Tuning a helical minibinder against a PD(D/E)XK endonuclease domain

The surface our binder covers is a patchwork of loops, strands and short helices, where small nonpolar side chains lie among serines and charged groups. It belongs to a PD(D/E)XK endonuclease domain-containing protein from Pseudomonadota.

Here is the target: MEFIGKFGEHFVLAELLRRNIESYLAIKSNQENYDITVVLKDLVVKRLQVKSTNLQNDSTNNATDITDKGYDYLVLVVVDVGETKTYIMTKSEVDHIRDNKSKLYVSQKSKEKGCYVVRPSFESHLERWDKIVRT

And here is the starting minibinder, 88 residues long: NLSLEEKRRIRRRRAANLLREAEEDIAEILAEGGGASAEEKEEAIEFQRQQMDGLVEQAVRVGDPAFEAEVRRRARLSLRRLRRLRSQ

Structure prediction before any mutation:
């Protein structure tokens, strides 16, 4: 998928809007840090960074860039055969994954892949749109 | 357009690959982990439990009860083996 990044951004926007969550694509000058702005009641604004990956084979080790930036949530869009899955993580959940340096948390091989690997342990974040609307 | 059966086959194979990778991670942790603190060992065990829970959920979505049972069995076996870390 040549335009997977743009697809992922619009996919997340559409999912938010169909759930009646007021959302906008970030303007170009802000996109280095986040891709979507969510507007909630009482002037609460949340910033979402969208990262997308396409599973094109049987590999489970596709890299995902989770570099720390000015977002409140990271939304991982995984395009798979016959479905698109969305994982929603708070900034602190992402920070925990990125900054975990425990020698035994995962194997050395998996640790070196840290912030670039989609893992089954992400399943607890699957379709957790409820995280975004919490005040 | 992939048929329903083709989608199931791909998802089944992918879940099997994830399980194999998790089993390899546990084997490596057991081989290398004897010098770690008790806290680090418990963190590793809990992380791998979460990993296996996610694999089981993926296996359930394949829609193949025999495959789901195999994944559950191997996940339990791997986590039991990982608990040996406590005595190293």
């Amino acid at each position: 998928m040549e335009f997977i990044g743009k697809f992922g951004e619009h996919f997340v926007l559409a999912e938010l809007l169909r759930r009646n969550i007021e959302s906008y694509l970030a303007i170009k000058s802000n996109q280095e840090n986040y891709d979507i702005t969510v507007v909630l009641k009482d002037l609460v604004v949340k910033r979402l960074q969208v990262k997308s990956t396409n599973l094109q084979n049987d590999s489970t080790n596709n890299a995902t860039d989770i570099t720390d930036k000015g977002y409140d949530y990271l939304v991982l869009v995984v395009v798979d055969v016959g479905e698109t899955k969305t994982y929603i993580m708070t900034k602190s959940e992402v920070d925990h994954i990125r900054d975990n340096k425990s020698k035994l948390y995962v194997s050395q091989k998996s640790k070196e892949k840290g912030c670039y690997v989609v893992r089954p342990s992400f399943e607890s974040h699957l379709e957790r749109w409820d995280k975004i609307v919490r005040t | 357009n992939l048929s329903l059966e083709e989608k199931r086959r791909i998802r089944r194979r992918r879940a099997a690959n994830l399980l194999r990778e998790a089993e390899e991670d546990i084997a490596e942790i057991l081989a290398e982990g004897g010098g770690a603190s008790a806290e680090e060992k418990e963190e590793a065990i809990e992380f791998q439990r979460q990993q296996m829970d996610g694999l089981v959920e993926q296996a359930v979505r394949v829609g193949d009860p025999a495959f789901e049972a195999e994944v559950r069995r191997r996940a339990r076996l791997s986590l039991r083996r990982l608990r040996r870390l406590r005595s190293q």

Every structure and every change in binding here comes from computation on predicted interfaces, not from measurement.

At the start, the early part of the binder's first helix lies against the target from D80 to E83, and its far end reaches target V106, S107 and S110. The second helix crosses target P120, S121 and E123. Each design makes one or more replacements in the binder, starting from the running best.

The E21->N variant is predicted to lose affinity for the target. Binder E21, on the first helix, only grazes target T60, yet with asparagine there the binder can't be placed reliably. So faint a contact doesn't explain the loss.

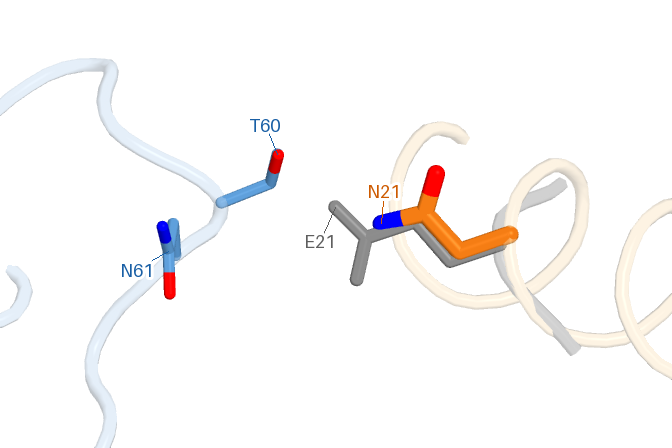
E21->N near target T60 and N61, with the old side chain in gray, the new one in orange and target residues in blue. These views use one predicted model apiece and draw its polar contacts as dashes; the text follows the consensus of the predictions, so the two can differ.

L55->R leaves the binder's modelled hold on the target looser. The leucine, on the second helix, rests against target P120, and the arginine variant has no dependable binding arrangement. Presumably a long, charged side chain is a poor partner for proline's nonpolar ring.

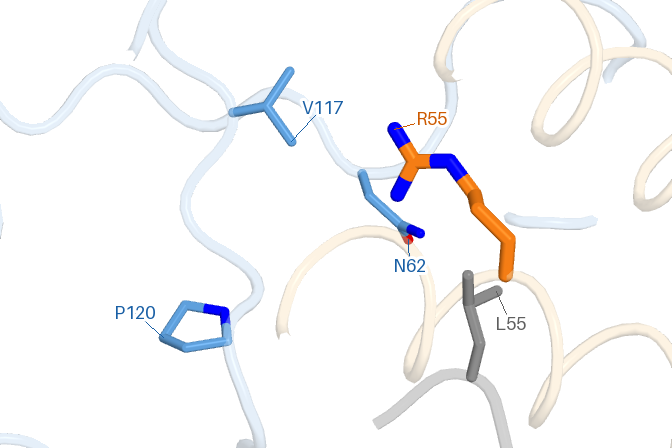
L55->R beside target N62, V117 and P120.

Should R61->H be made, predicted recognition of the target deteriorates. Binder R61, on the second helix, forms a salt bridge with target E123, although it also sits near the positive target K85. Histidine is shorter and mostly neutral, so it probably gives up that bridge, but the new complex is too uncertain to show this.

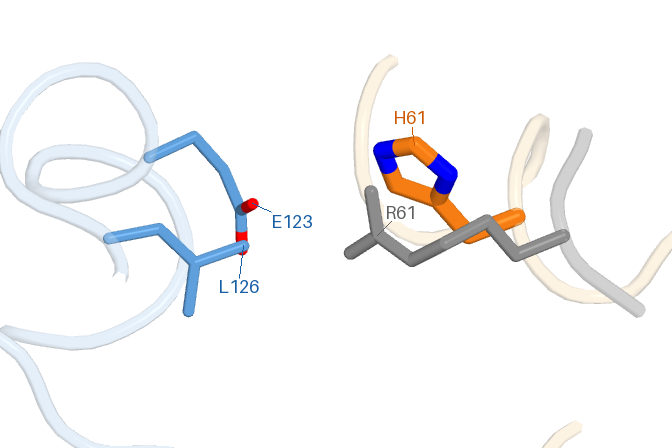
R61->H with target E123 and L126.

Next the binder is modified through E21->Y/Q51->V, and its computed affinity holds roughly steady. The tyrosine only brushes target K113. On the second helix, valine keeps glutamine's contact with target P120 but drops its hydrogen bond to the backbone of target S121. The replacements may each matter little, or they may cancel. Neither is kept.

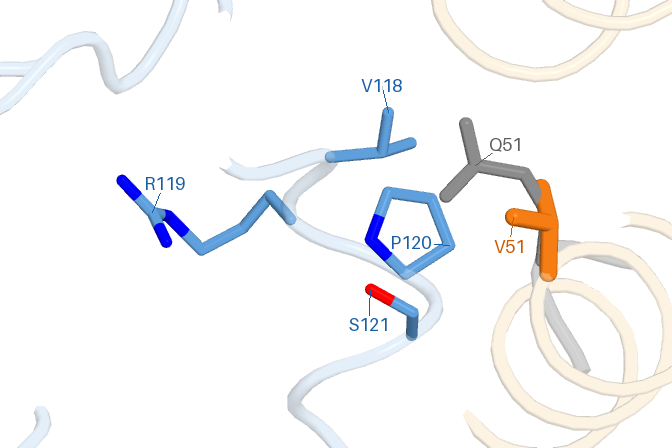
Q51->V against target V118, R119, P120 and S121.

For the Q58->N/L85->I variant, we'd expect binding to be weaker than the running best's. Binder Q58, on the second helix, lies against target E123 and hydrogen bonds to it, while binder L85, on the third, has no lasting target contact. Asparagine may be too short to reach, though with paired replacements and no trustworthy structure, that's a guess.

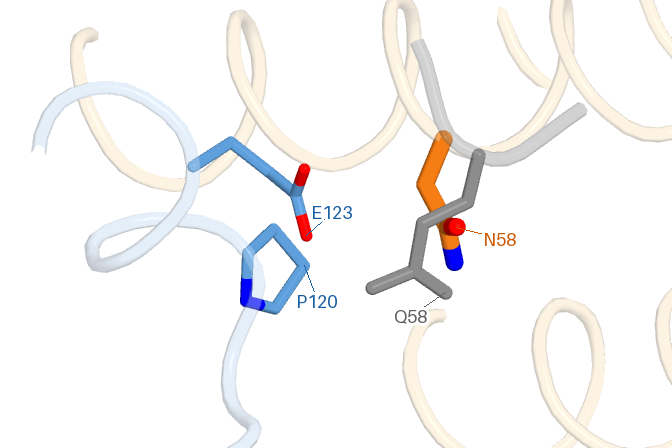
Q58->N near target P120 and E123.

L2->A/E57->Y is expected to weaken binding. L2, in the binder's opening loop, touches target V81, and E57, on its second helix, sits near the like charge of target E123. Removing that repulsion sounds helpful, but the trimmed leucine or the bulky tyrosine may cost more. The variant's placement is too doubtful to tell us.

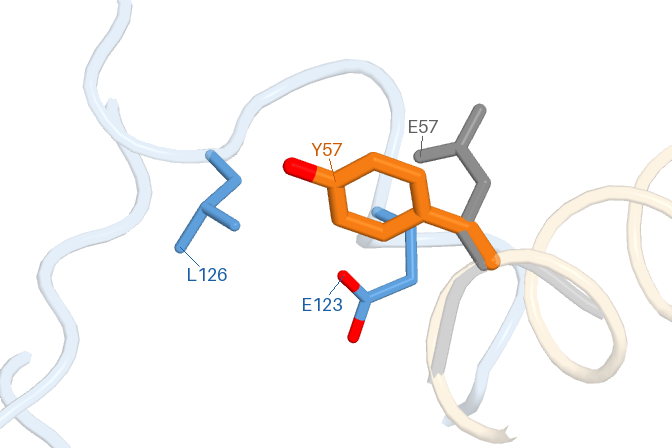
E57->Y laid onto the earlier design's pose, with target E123 and L126.

The E28->T/L55->I variant is predicted to lose affinity. Binder E28, on the first helix, leans on target S107, and binder L55 covers target P120. Both new side chains branch close to the backbone, which can suit a helix less well and alter packing, but no reliable complex emerges to check this. The starting design is still the running best.

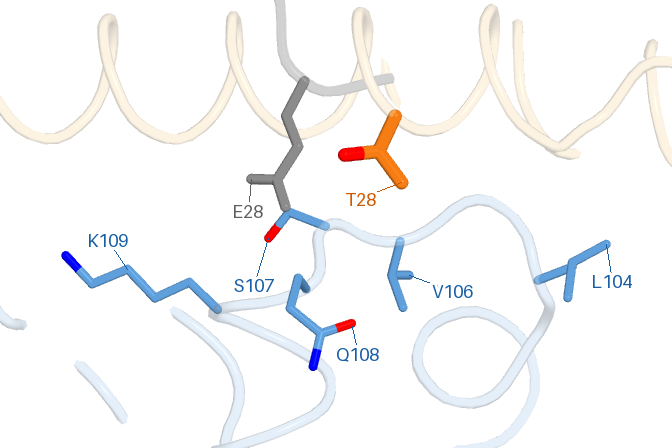
E28->T among target L104, V106, S107, Q108 and K109.

F47->Y leaves the modelled hold on the target tighter. The phenylalanine, on the second helix, sits against target Y105 and V106. Tyrosine keeps the V106 contact and gains a hydrogen bond to target R119, so its hydroxyl seems to suit a spot where nonpolar surface meets a polar group. We carry Y47 forward.

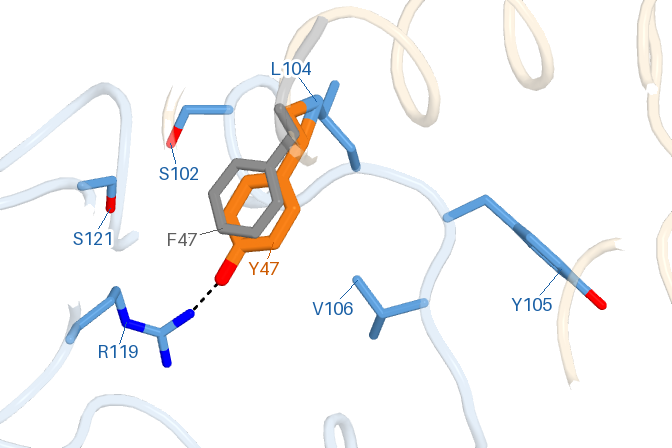
F47->Y with target Y105, V106, R119 and their neighbours.

Should R11->H/Q58->M be made, predicted recognition improves. On the first helix, binder position 11 trades a salt bridge with target E83 for glancing contact with target D80, V81 and E83. Binder position 58 loses its hydrogen bond, but methionine now lies across target P120 as well as E123. That flexible, nonpolar cover is a plausible source of the gain, though we can't separate the pair. Both join the running best.

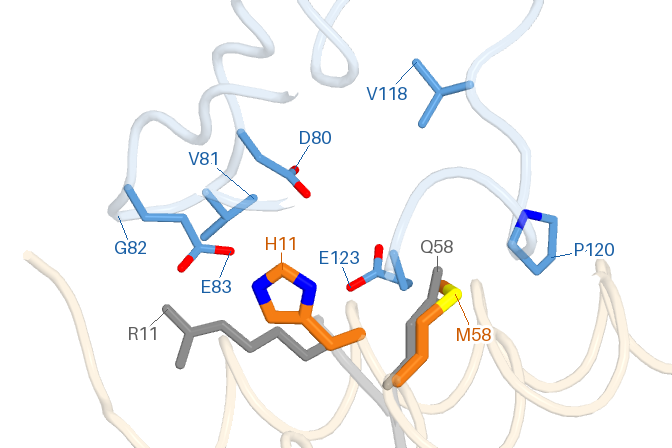
R11->H and Q58->M with target D80, V81, E83, P120 and E123.

With L2->Y/E40->M, the binder's computed affinity rises. In the running best, L2 no longer holds a steady contact, whereas tyrosine reaches target V81. On the second helix, E40 only skims target L104, whereas methionine settles against target Y105. Added packing at either end of the site could account for the result, and we keep both.

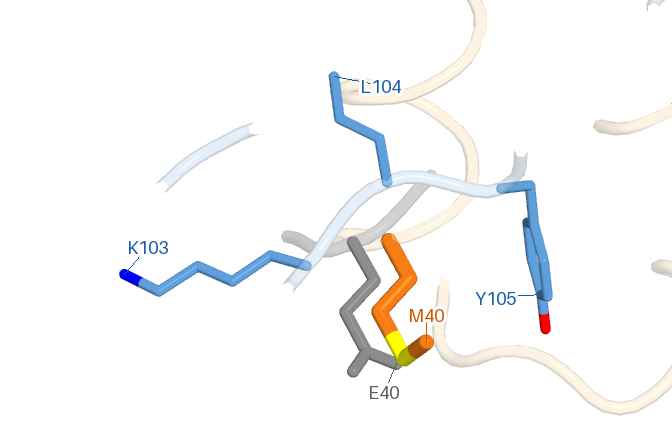
E40->M beside target K103, L104 and Y105.

For the L18->A/E21->D variant, we'd expect binding to be far weaker than the running best's. Binder L18, on the first helix, presses against target P120, which alanine hardly reaches. Binder E21 by now forms a salt bridge with target K113, and aspartate preserves it. This points toward lost cover on the proline, although aspartate's poorer fit in helices may contribute.

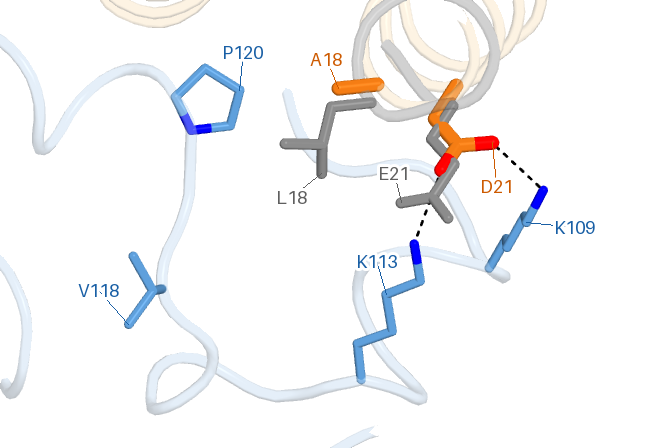
L18->A and E21->D with target K109, K113, V118 and P120.

G54->Q/M58->Y is expected to weaken binding sharply. Binder G54, on the second helix, lies just within reach of target P120 and E123, the same residues that binder M58 covers. Both replacements add bulk there, so crowding is a reasonable inference, but the variant gives no credible pose to inspect.

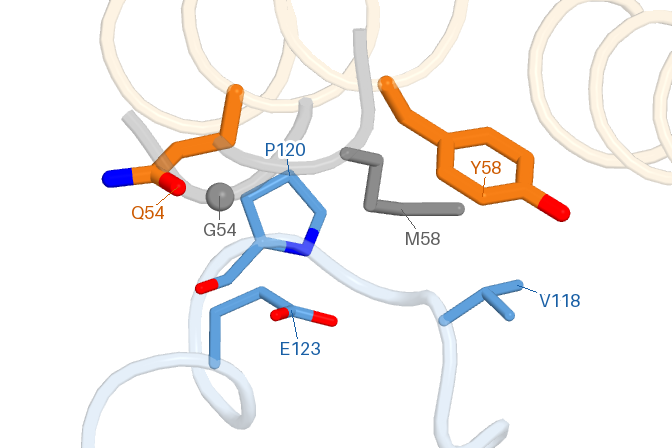
G54->Q and M58->Y around target V118, P120 and E123.

The R14->E variant is predicted to lose a great deal of affinity. Binder R14, on the first helix, lies along the target's L55, hydrogen bonds to that residue's backbone, and forms a salt bridge with target D80. With glutamate, the binder's position becomes uncertain. The likely reason is charge reversal, which would set one acid against another.

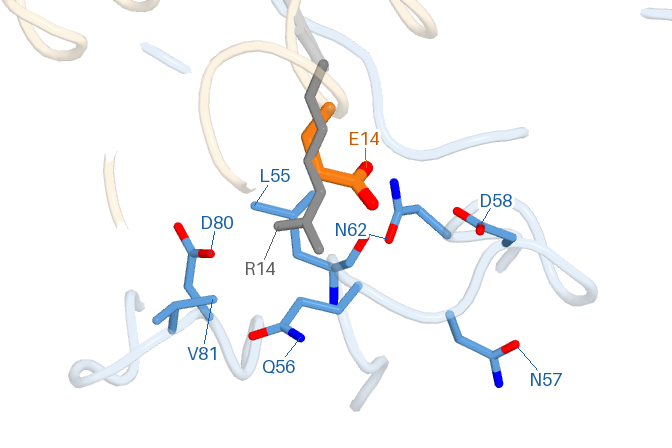
R14->E among target L55, N57, D58, D80 and V81.

I10->Y/Q51->E leaves the modelled hold tighter than the running best's. Binder I10, on the first helix, touches target V81; tyrosine keeps that contact and adds packing and a hydrogen bond with target D80. Binder E51 retains glutamine's hydrogen bonds to target S121, rests against target R119 and P120, and gains a salt bridge with R119. Either replacement could be helping, and both go forward.

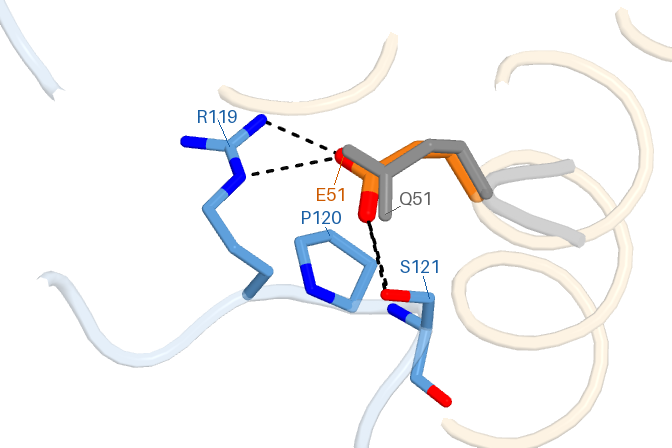
Q51->E with target R119, P120 and S121.

Should E51->Y be made, predicted recognition deteriorates. Tyrosine still meets target P120, but the salt bridge with target R119 and the hydrogen bonds to target S121 disappear. In this background, a large ring apparently can't make up for glutamate's polar contacts, so E51 stays.

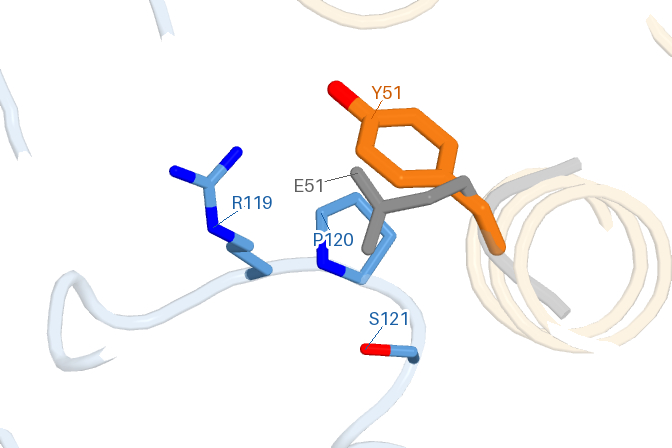
E51->Y with target R119, P120 and S121.

When the binder is modified through H11->Y/R14->M, its computed affinity falls steeply. In the running best, H11 has settled against target D80 and E83 and hydrogen bonds to the backbone of target V81; tyrosine merely grazes target K85. Methionine loses arginine's salt bridge and scarcely meets target L55 and D80. Farther off, binder E51 loses its packing against target S121. This fits a need for R14, though position 11 may share the blame.

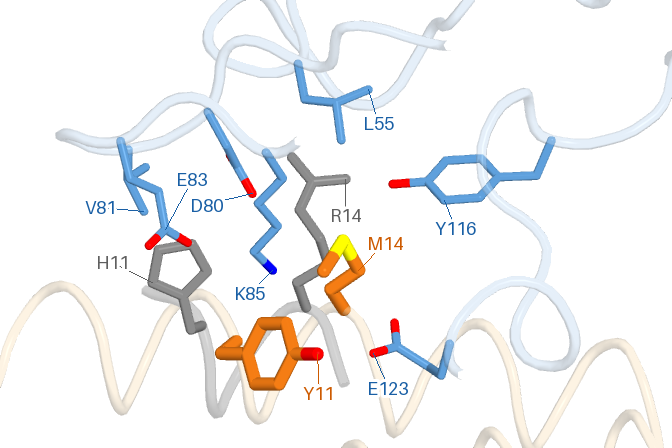
H11->Y and R14->M with target L55, D80, V81, E83 and K85.

D25->T is expected to leave binding about as it is. Binder D25, on the first helix, hydrogen bonds to target S107 and S110. Threonine keeps the bond and the packing at S107 but lets go of S110, which suggests that neither this bond nor the charge is essential. The running best keeps D25.

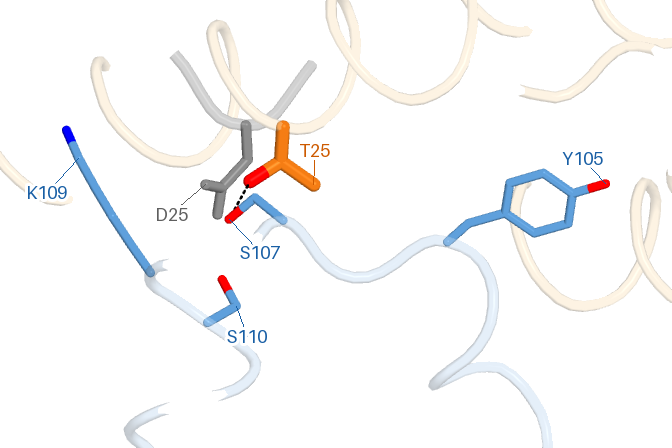
D25->T near target Y105, S107, K109 and S110.

The best design overall carries L2->Y/I10->Y/R11->H/E40->M/F47->Y/Q51->E/Q58->M. It is predicted to bind far better than the start, and its interface is modelled with confidence.

Here is its sequence: NYSLEEKRRYHRRRAANLLREAEEDIAEILAEGGGASAEMKEEAIEYQRQEMDGLVEMAVRVGDPAFEAEVRRRARLSLRRLRRLRSQ

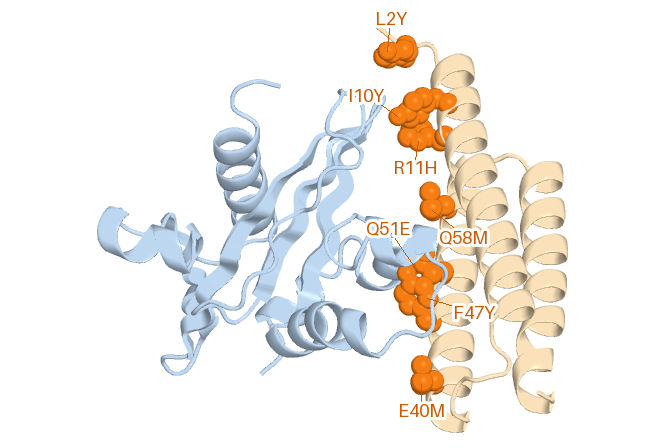
The whole final complex, with the target in pale blue, the binder in pale orange and the side chains that differ from the start as orange spheres.

So what does this target want from a binder? Around target D80 and V81, the predictions favor arginine at binder position 14, supplying both reach and positive charge. Beside it they favor rings that pack or hydrogen bond, as binder Y2, Y10 and H11 do. Over target P120 they favor nonpolar cover from binder L18, L55 and M58. Flanking that proline, they favor complementary charges, with binder E51 facing target R119 and binder R61 facing target E123.

Tyrosine is also favored at binder position 47, the only gain traced to a lone replacement, although neither Y47 nor M40 shows a steady contact in the final complex. Binder position 25 appears content with either aspartate or threonine bonding to target S107.

As for what to avoid in the binder, the predictions argue against an acid at 14, asparagine at 21, tyrosine at 51, arginine at 55 and histidine at 61. Less certainly, since the replacements come in pairs, they argue against shrinking L18 or adding bulk at 54 and 58 together.